# Editing a minibinder against a four helix bundle protein from Polyangium

Target sequence: MAGDAAGVAEQIERKDSDLARQLRRAMHSVALNTAEGAGNVAGHKRQRYQSALGSACEVLACIQVAQAMRYIGGVDARVLERMDHVIATLGRLVYRRTS

Starting binder: SSAVFRKYDRIRSRFGKTPSSKLRFIAFYADVFLYVIERLIERVEEEAKKSKDEEEKKEKEEKIKAVEKLREELLELLYEVYEESEKEAEKLQQ

Structure prediction before any mutation:
């Protein structure tokens, strides 16, 4: 996850430390599971990418909920677009073989 | 019209190639999003009940309503996806 998402977590921390912690854990999980998926044999790749996908969705959900709660102002559109791209990429890795 | 709706719609257009994969992903995403929403609402409601400051209590309740609106929008989109799934399943059975 990009440093821009880490900056969002810092802003949320000022209003809701539990939500900020949830976001940071999800960000770390995306990075860990994506790296493990890329480095593993084929049989374990999908499982790791599926875990990364869940965490990426959780990152986006935390940010959007923080906006709705007014914990943060606007979020840089590039952060949201990058998250959309990560989610779309992981989704293709997890689901494209199950037509 | 919310940011959630725009994100969801954008992701949906990229996954629209295989209906069953699209529907499984959307259900998975909705579950994660609902979990985040429900956990937050429970915490903020508890804080509002314990608050002795009426302005703080009212502010928390108003913010919760905004999050509940996001939940409703997500559930409406999920309903549309489930209806599409039922139509696709009927075609395959014919």
């Amino acid at each position: 996850m990009a440093g821009d998402a880490a900056g969002v977590a810092e802003q949320i921390e000022r209003k809701d430390s539990d939500l900020a912690r949830q976001l940071r854990r999800a960000m770390h999980s995306v990075a860990l599971n994506t790296a493990e998926g890329a480095g593993n044999v084929a049989g374990h790749k999908r499982q790791r990418y599926q875990s990364a996908l869940g965490s990426a969705c959780e990152v986006l959900a935390c940010i959007q909920v923080a906006q709705a709660m007014r914990y943060i102002g606007g979020v840089d559109a590039r952060v949201l677009e990058r998250m959309d791209h990560v989610i779309a990429t992981l989704g293709r890795l997890v689901y494209r073989r199950t037509s | 019209s919310s940011a959630v709706f725009r994100k969801y719609d954008r992701i949906r257009s990229r996954f629209g190639k295989t209906p069953s994969s699209k529907l499984r992903f959307i259900a998975f995403y909705a579950d994660v999003f609902l979990y985040v929403i429900e956990r937050l609402i429970e915490r903020v409601e508890e804080e509002a009940k314990k608050s002795k400051d009426e302005e703080e209590k009212k502010e928390k309740e108003e913010k919760i309503k905004a999050v509940e609106k996001l939940r409703e929008e997500l559930l409406e989109l999920l309903y549309e996806v489930y209806e599409e799934s039922e139509k696709e399943a009927e075609k395959l059975q014919q």

All structures and outcomes here were computed, and none has been tested experimentally.

## 1. F33Y/K63E

Binder F33, on helix 2, lay against target A61 and Q64, and K63, on helix 3, against target M69. Following these edits, predicted binding was far worse than for the starting design, our first baseline. No reliable pose emerged, so either the added hydroxyl or the charge reversal could have been responsible.

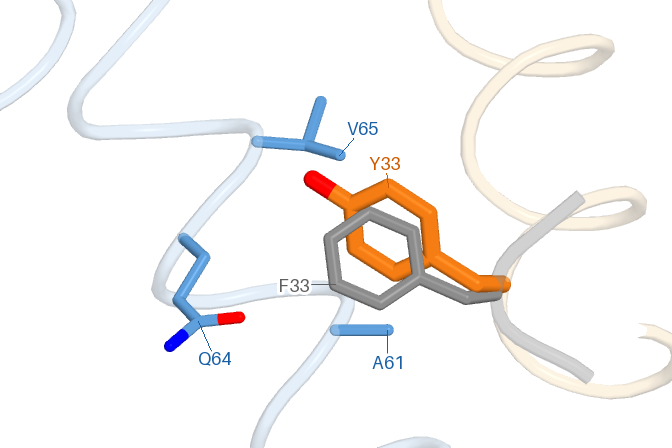
F33Y overlaid on the earlier pose, with the old side chain gray, the new one orange and target A61, Q64 and V65 blue. Here and below, any dashes link polar atoms that lie close in one sampled model; a bond that most other predictions lack is treated as absent in the text.

## 2. F33T/K63Q

The same residues, facing target A61, Q64 and M69, were replaced differently. This pair seemed to help modelled binding greatly and became the baseline. T33 touched A61, while Q63 kept the M69 contact and hydrogen-bonded to its backbone. The binder shifted, bringing its F15 onto target Q64 and its R12, in place of R10, into a salt bridge with target D84. The smaller threonine may have allowed this reseating, though neither edit was tested alone.

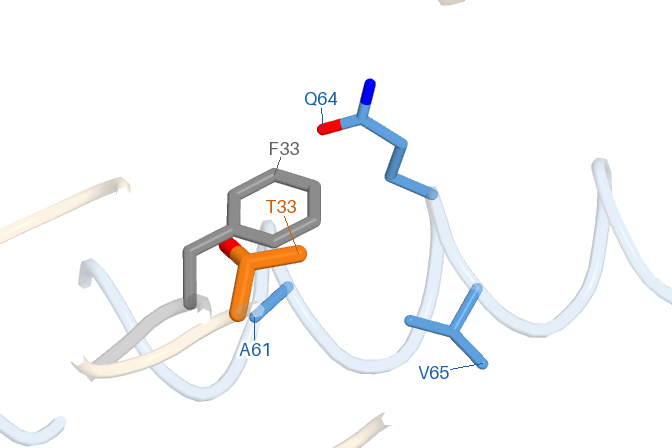
F33T beside target A61, Q64 and V65.

## 3. V36T/L70S

Binder V36 rested on target C62 and V65, and L70, on helix 3, on target Q64. The binder bearing these edits fell far short of the baseline in predicted binding. It had no dependable pose, perhaps because both edits put hydroxyls where nonpolar packing had been.

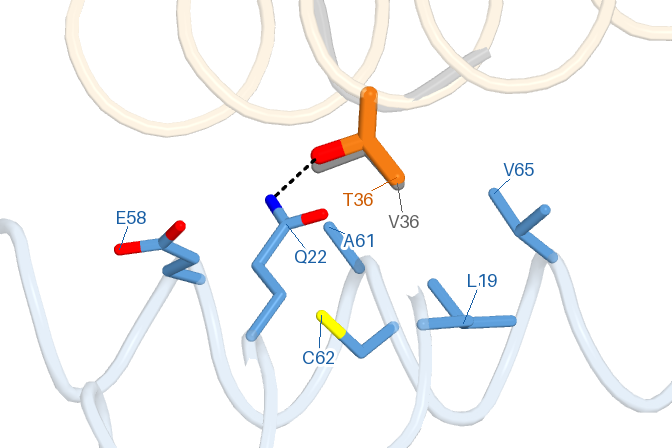
V36T among target residues including A61, C62 and V65.

## 4. F15M/V32F

Binder F15, on helix 1, contacted target L60, I63, Q64 and L80, and V32 sat on target C57 and E58. With these edits, the target was predicted to be bound far less well. M15 made no lasting contact, F32 moved onto E58 and A61, and the shifted binder lost its R12 salt bridge. A ring at 32 may have been too bulky, or methionine a poor anchor.

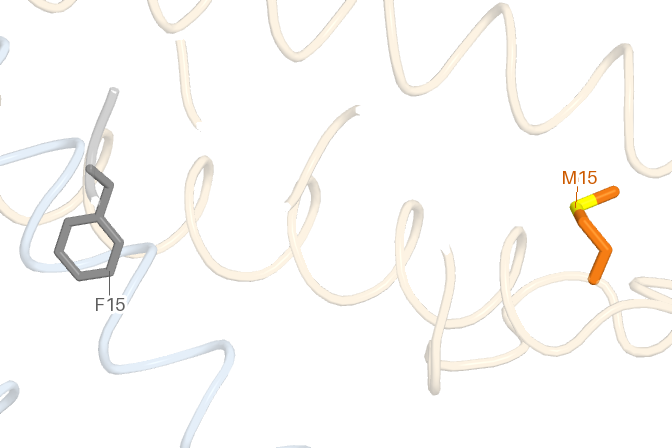
F15M, with the old binder overlaid on the new pose and no target residue near enough to draw.

## 5. F15L/R24E/I64L

Besides F15 in that patch, this variant changed binder R24, which lay on target Y95, and I64, which grazed target M69. The combination appeared to improve modelled binding and became the baseline. L15 packed against target I63, Q64, Q67 and L80, E24 stayed on Y95, and L64 had no persistent contact. Branched leucine plausibly suited the largely hydrophobic patch, but the credit cannot be divided.

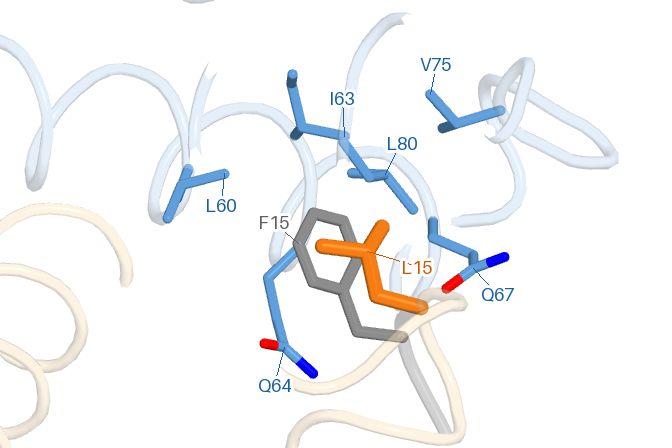
F15L beside target L60, I63, Q64, Q67, V75 and L80.

## 6. F25H/L70D

Binder F25, on helix 2, covered target C57 and I87, while L70 touched target Q64. This variant badly underperformed the baseline in the prediction. Its placement was uncertain, possibly because a polar ring and a carboxylate were costly to bury.

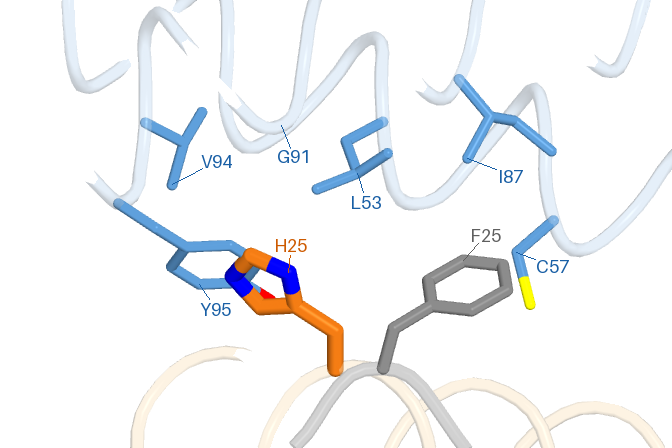
F25H overlaid on the earlier pose, near target L53, C57, I87 and Y95.

## 7. S21E/E47K

Neither binder S21, in a loop, nor E47, on helix 2, touched the target consistently. After these edits, computed binding was worse than the baseline's. K47 only brushed target D18, and E21 made no stable contact. Binder I11 lost its backbone hydrogen bond to target Q64, and L15 slipped off target I63 and Q64. The edited residues' contacts do not explain those losses.

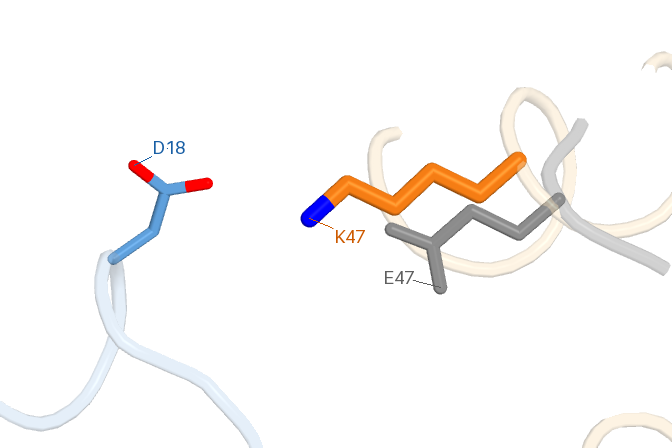
E47K near target D18.

## 8. I11T/Q63I

Binder I11 made that backbone bond to target Q64, and Q63 bonded to the backbone of target M69. The pair seemed to hurt predicted binding severely. No trustworthy pose resulted. Isoleucine cannot reproduce glutamine's side-chain hydrogen bond, which may have mattered, as may the polarity added at 11.

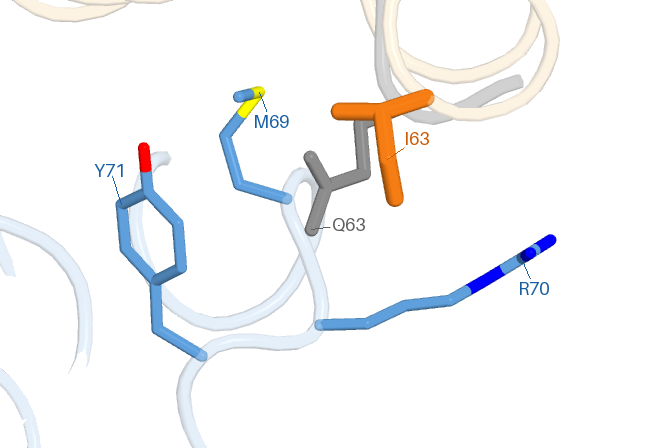
Q63I overlaid on the earlier pose, beside target M69, R70 and Y71.

## 9. R12L/Q63R

Binder R12 now only skimmed target L60 and Q64, while Q63 held target M69. The edited binder underperformed the baseline in modelled binding. L12 lost touch, whereas R63 bonded to the backbones of target M69 and R70 and packed on Y71, but approached the positive K15. The pose shifted and helix 1 lost contacts with target I63 and Q64. Those losses and the charge repulsion may have outweighed the gains.

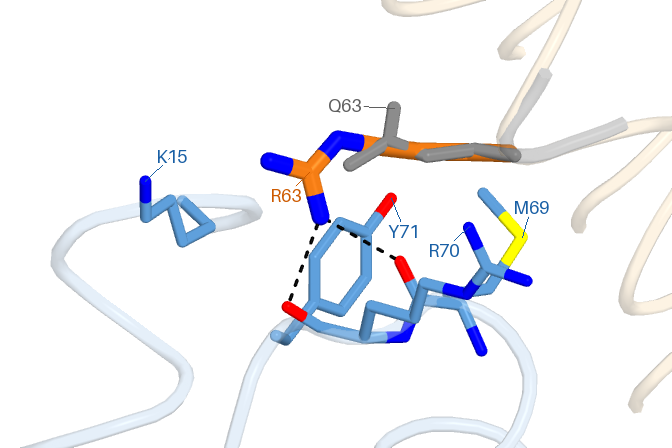
Q63R with target K15, M69, R70 and Y71.

## 10. I11V/Y29E

Binder I11 and Y29 both hydrogen-bonded to target Q64, and Y29 also lay across target C57 and L60. Following the edits, the target was expected to be bound less well. V11 disengaged, E29 kept only C57, and binder L15 left target I63 and Q64. The shorter side chains probably supported this region less well.

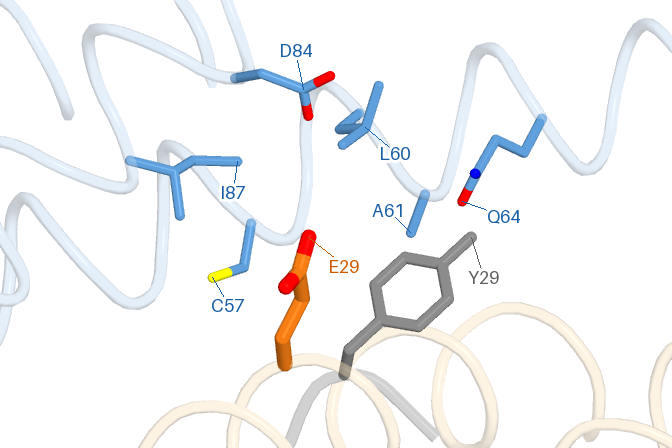
Y29E among target residues including C57, L60 and Q64.

## 11. S21E/L40A/E47K

Binder L40, on helix 2, leaned on target M69, while S21 and E47 had no regular partners. These edits appeared very damaging to predicted binding. A40 scarcely reached target V65 and M69, and the pose shifted, although K47 bonded to the backbone of target K15. Variant 7 lacked only L40A and suffered less, suggesting that leucine's hydrophobic bulk mattered.

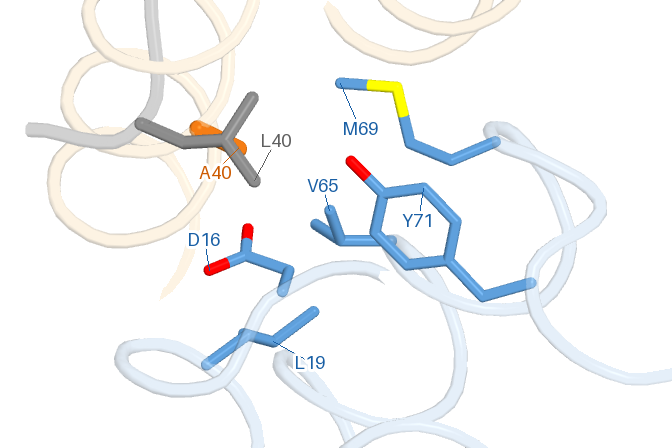
L40A near target D16, L19, V65, M69 and Y71.

## 12. F25D/L70I

Binder F25 again started on target C57 and I87, and L70 on target Q64. The variant performed far below the baseline in the model and found no convincing pose. Position 70 stayed hydrophobic this time, so I suspect the charge on F25's nonpolar patch, though isoleucine's shape could also have contributed.

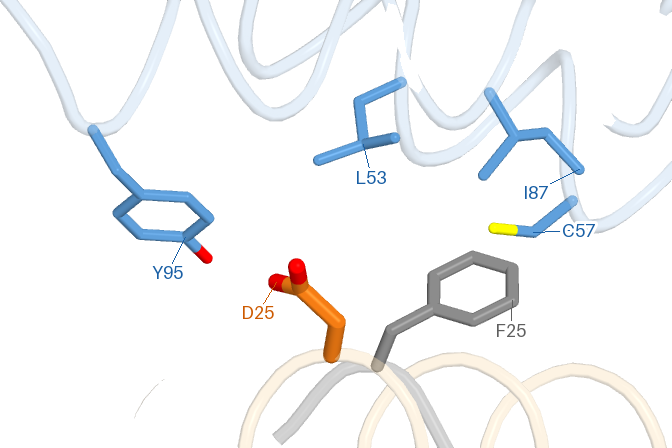
F25D overlaid on the earlier pose, near target L53, C57, I87 and Y95.

## 13. A66G/Y79K

On binder helix 3, A66 lightly touched target A68, and Y79 had no consistent contact. With these edits, predicted binding improved, and the variant became the baseline. G66 still only grazed A68 and K79 stayed clear, but binder V67 gained target A68, and L70 gained V65 and A68. Losing a methyl group may have let the helix settle closer, though Y79K could have acted indirectly.

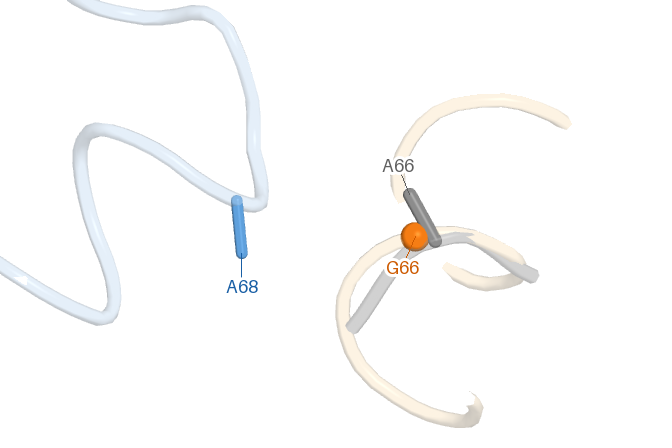
A66G beside target A68.

## 14. S21E/V44T

Binder S21 lacked a steady partner, and V44, on helix 2, packed against target M69. The pair seemed to weaken modelled binding sharply. T44 still touched M69 and E21 remained free, but binder I11 left target Q64, and R10 replaced R12 at target D84. A hydroxyl may suit methionine poorly, yet every variant carrying S21E lost the I11 bond, so that edit was also suspect.

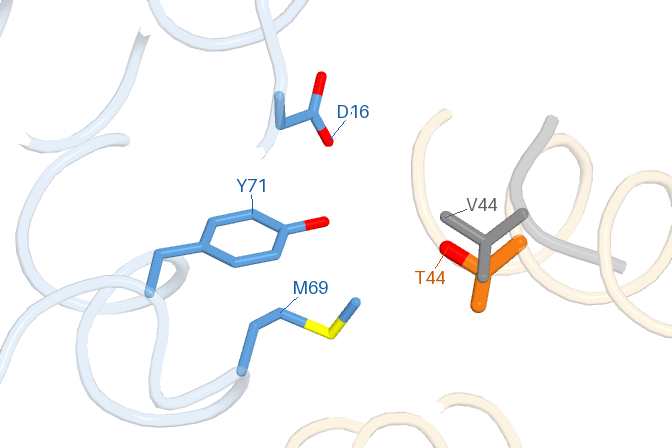
V44T near target D16, M69 and Y71.

## 15. Y8L/R43K/E55K

Binder R43 formed salt bridges with target D16 and D18 and packed on D18, whereas Y8 and E55 had no lasting contacts. The binder bearing these edits trailed the baseline by a wide margin in predicted binding. K43 kept both bridges but lost the packing, while L8 and K55 stayed unengaged. Arginine's flat guanidinium may have fitted better, but that hardly explains why helix 1 also lost contacts, including R12's bridge to target D84.

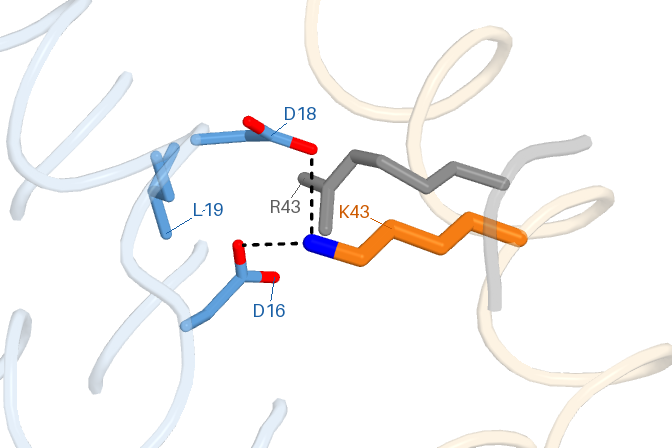
R43K with target D16, D18 and L19.

## 16. R14K/V67K

Binder R14 just reached target Q64 and Q67, and V67 nestled against target A68 and M69. Following these edits, computed binding was far worse. No credible pose formed, most plausibly because lysine at 67 brought charge onto a hydrophobic surface, although R14K was not tested separately.

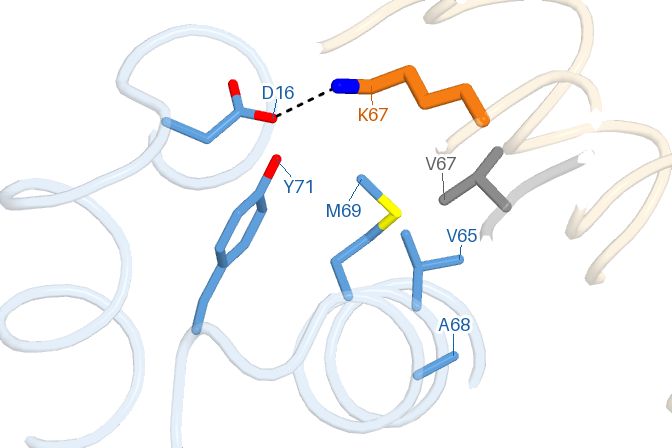
V67K near target D16, V65, A68, M69 and Y71.

## What this target wants

The best design was variant 13, carrying F15L/R24E/F33T/K63Q/I64L/A66G/Y79K. It had a confidently modelled interface and was predicted to bind far better than the start.

Final binder: SSAVFRKYDRIRSRLGKTPSSKLEFIAFYADVTLYVIERLIERVEEEAKKSKDEEEKKEKEEQLKGVEKLREELLELLKEVYEESEKEAEKLQQ

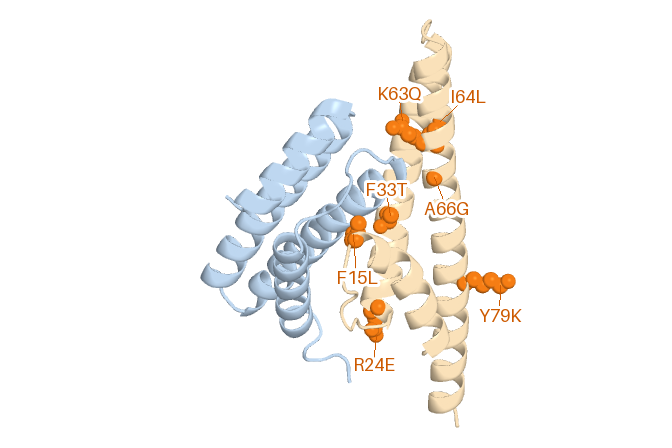
The final complex, with the target pale blue, the binder pale orange and the changed side chains as orange spheres.

The predictions favored a mostly hydrophobic face on binder helix 2: aromatics at 25, 28 and 29 around target C57, compact V32, T33 and V36 along target C57 to V65, and L40 and V44 on target M69. Helix 3 added nonpolar V67 and L70 around target A68, with glycine at 66, while helix 1 supplied I11 and L15 around target Q64.

The favored polar contacts were binder R43 with target D16 and D18, R12 with target D84, Y29 with target Q64, and neutral Q63 with the target M69 backbone.

Since edits came in groups, the warnings are inferences. The predictions argued against polar or charged replacements at binder 25, 29, 36, 44 and 67, rings at 32 or 33, alanine at 40, glutamate at 21, and changes that pulled helix 1 away from target Q64.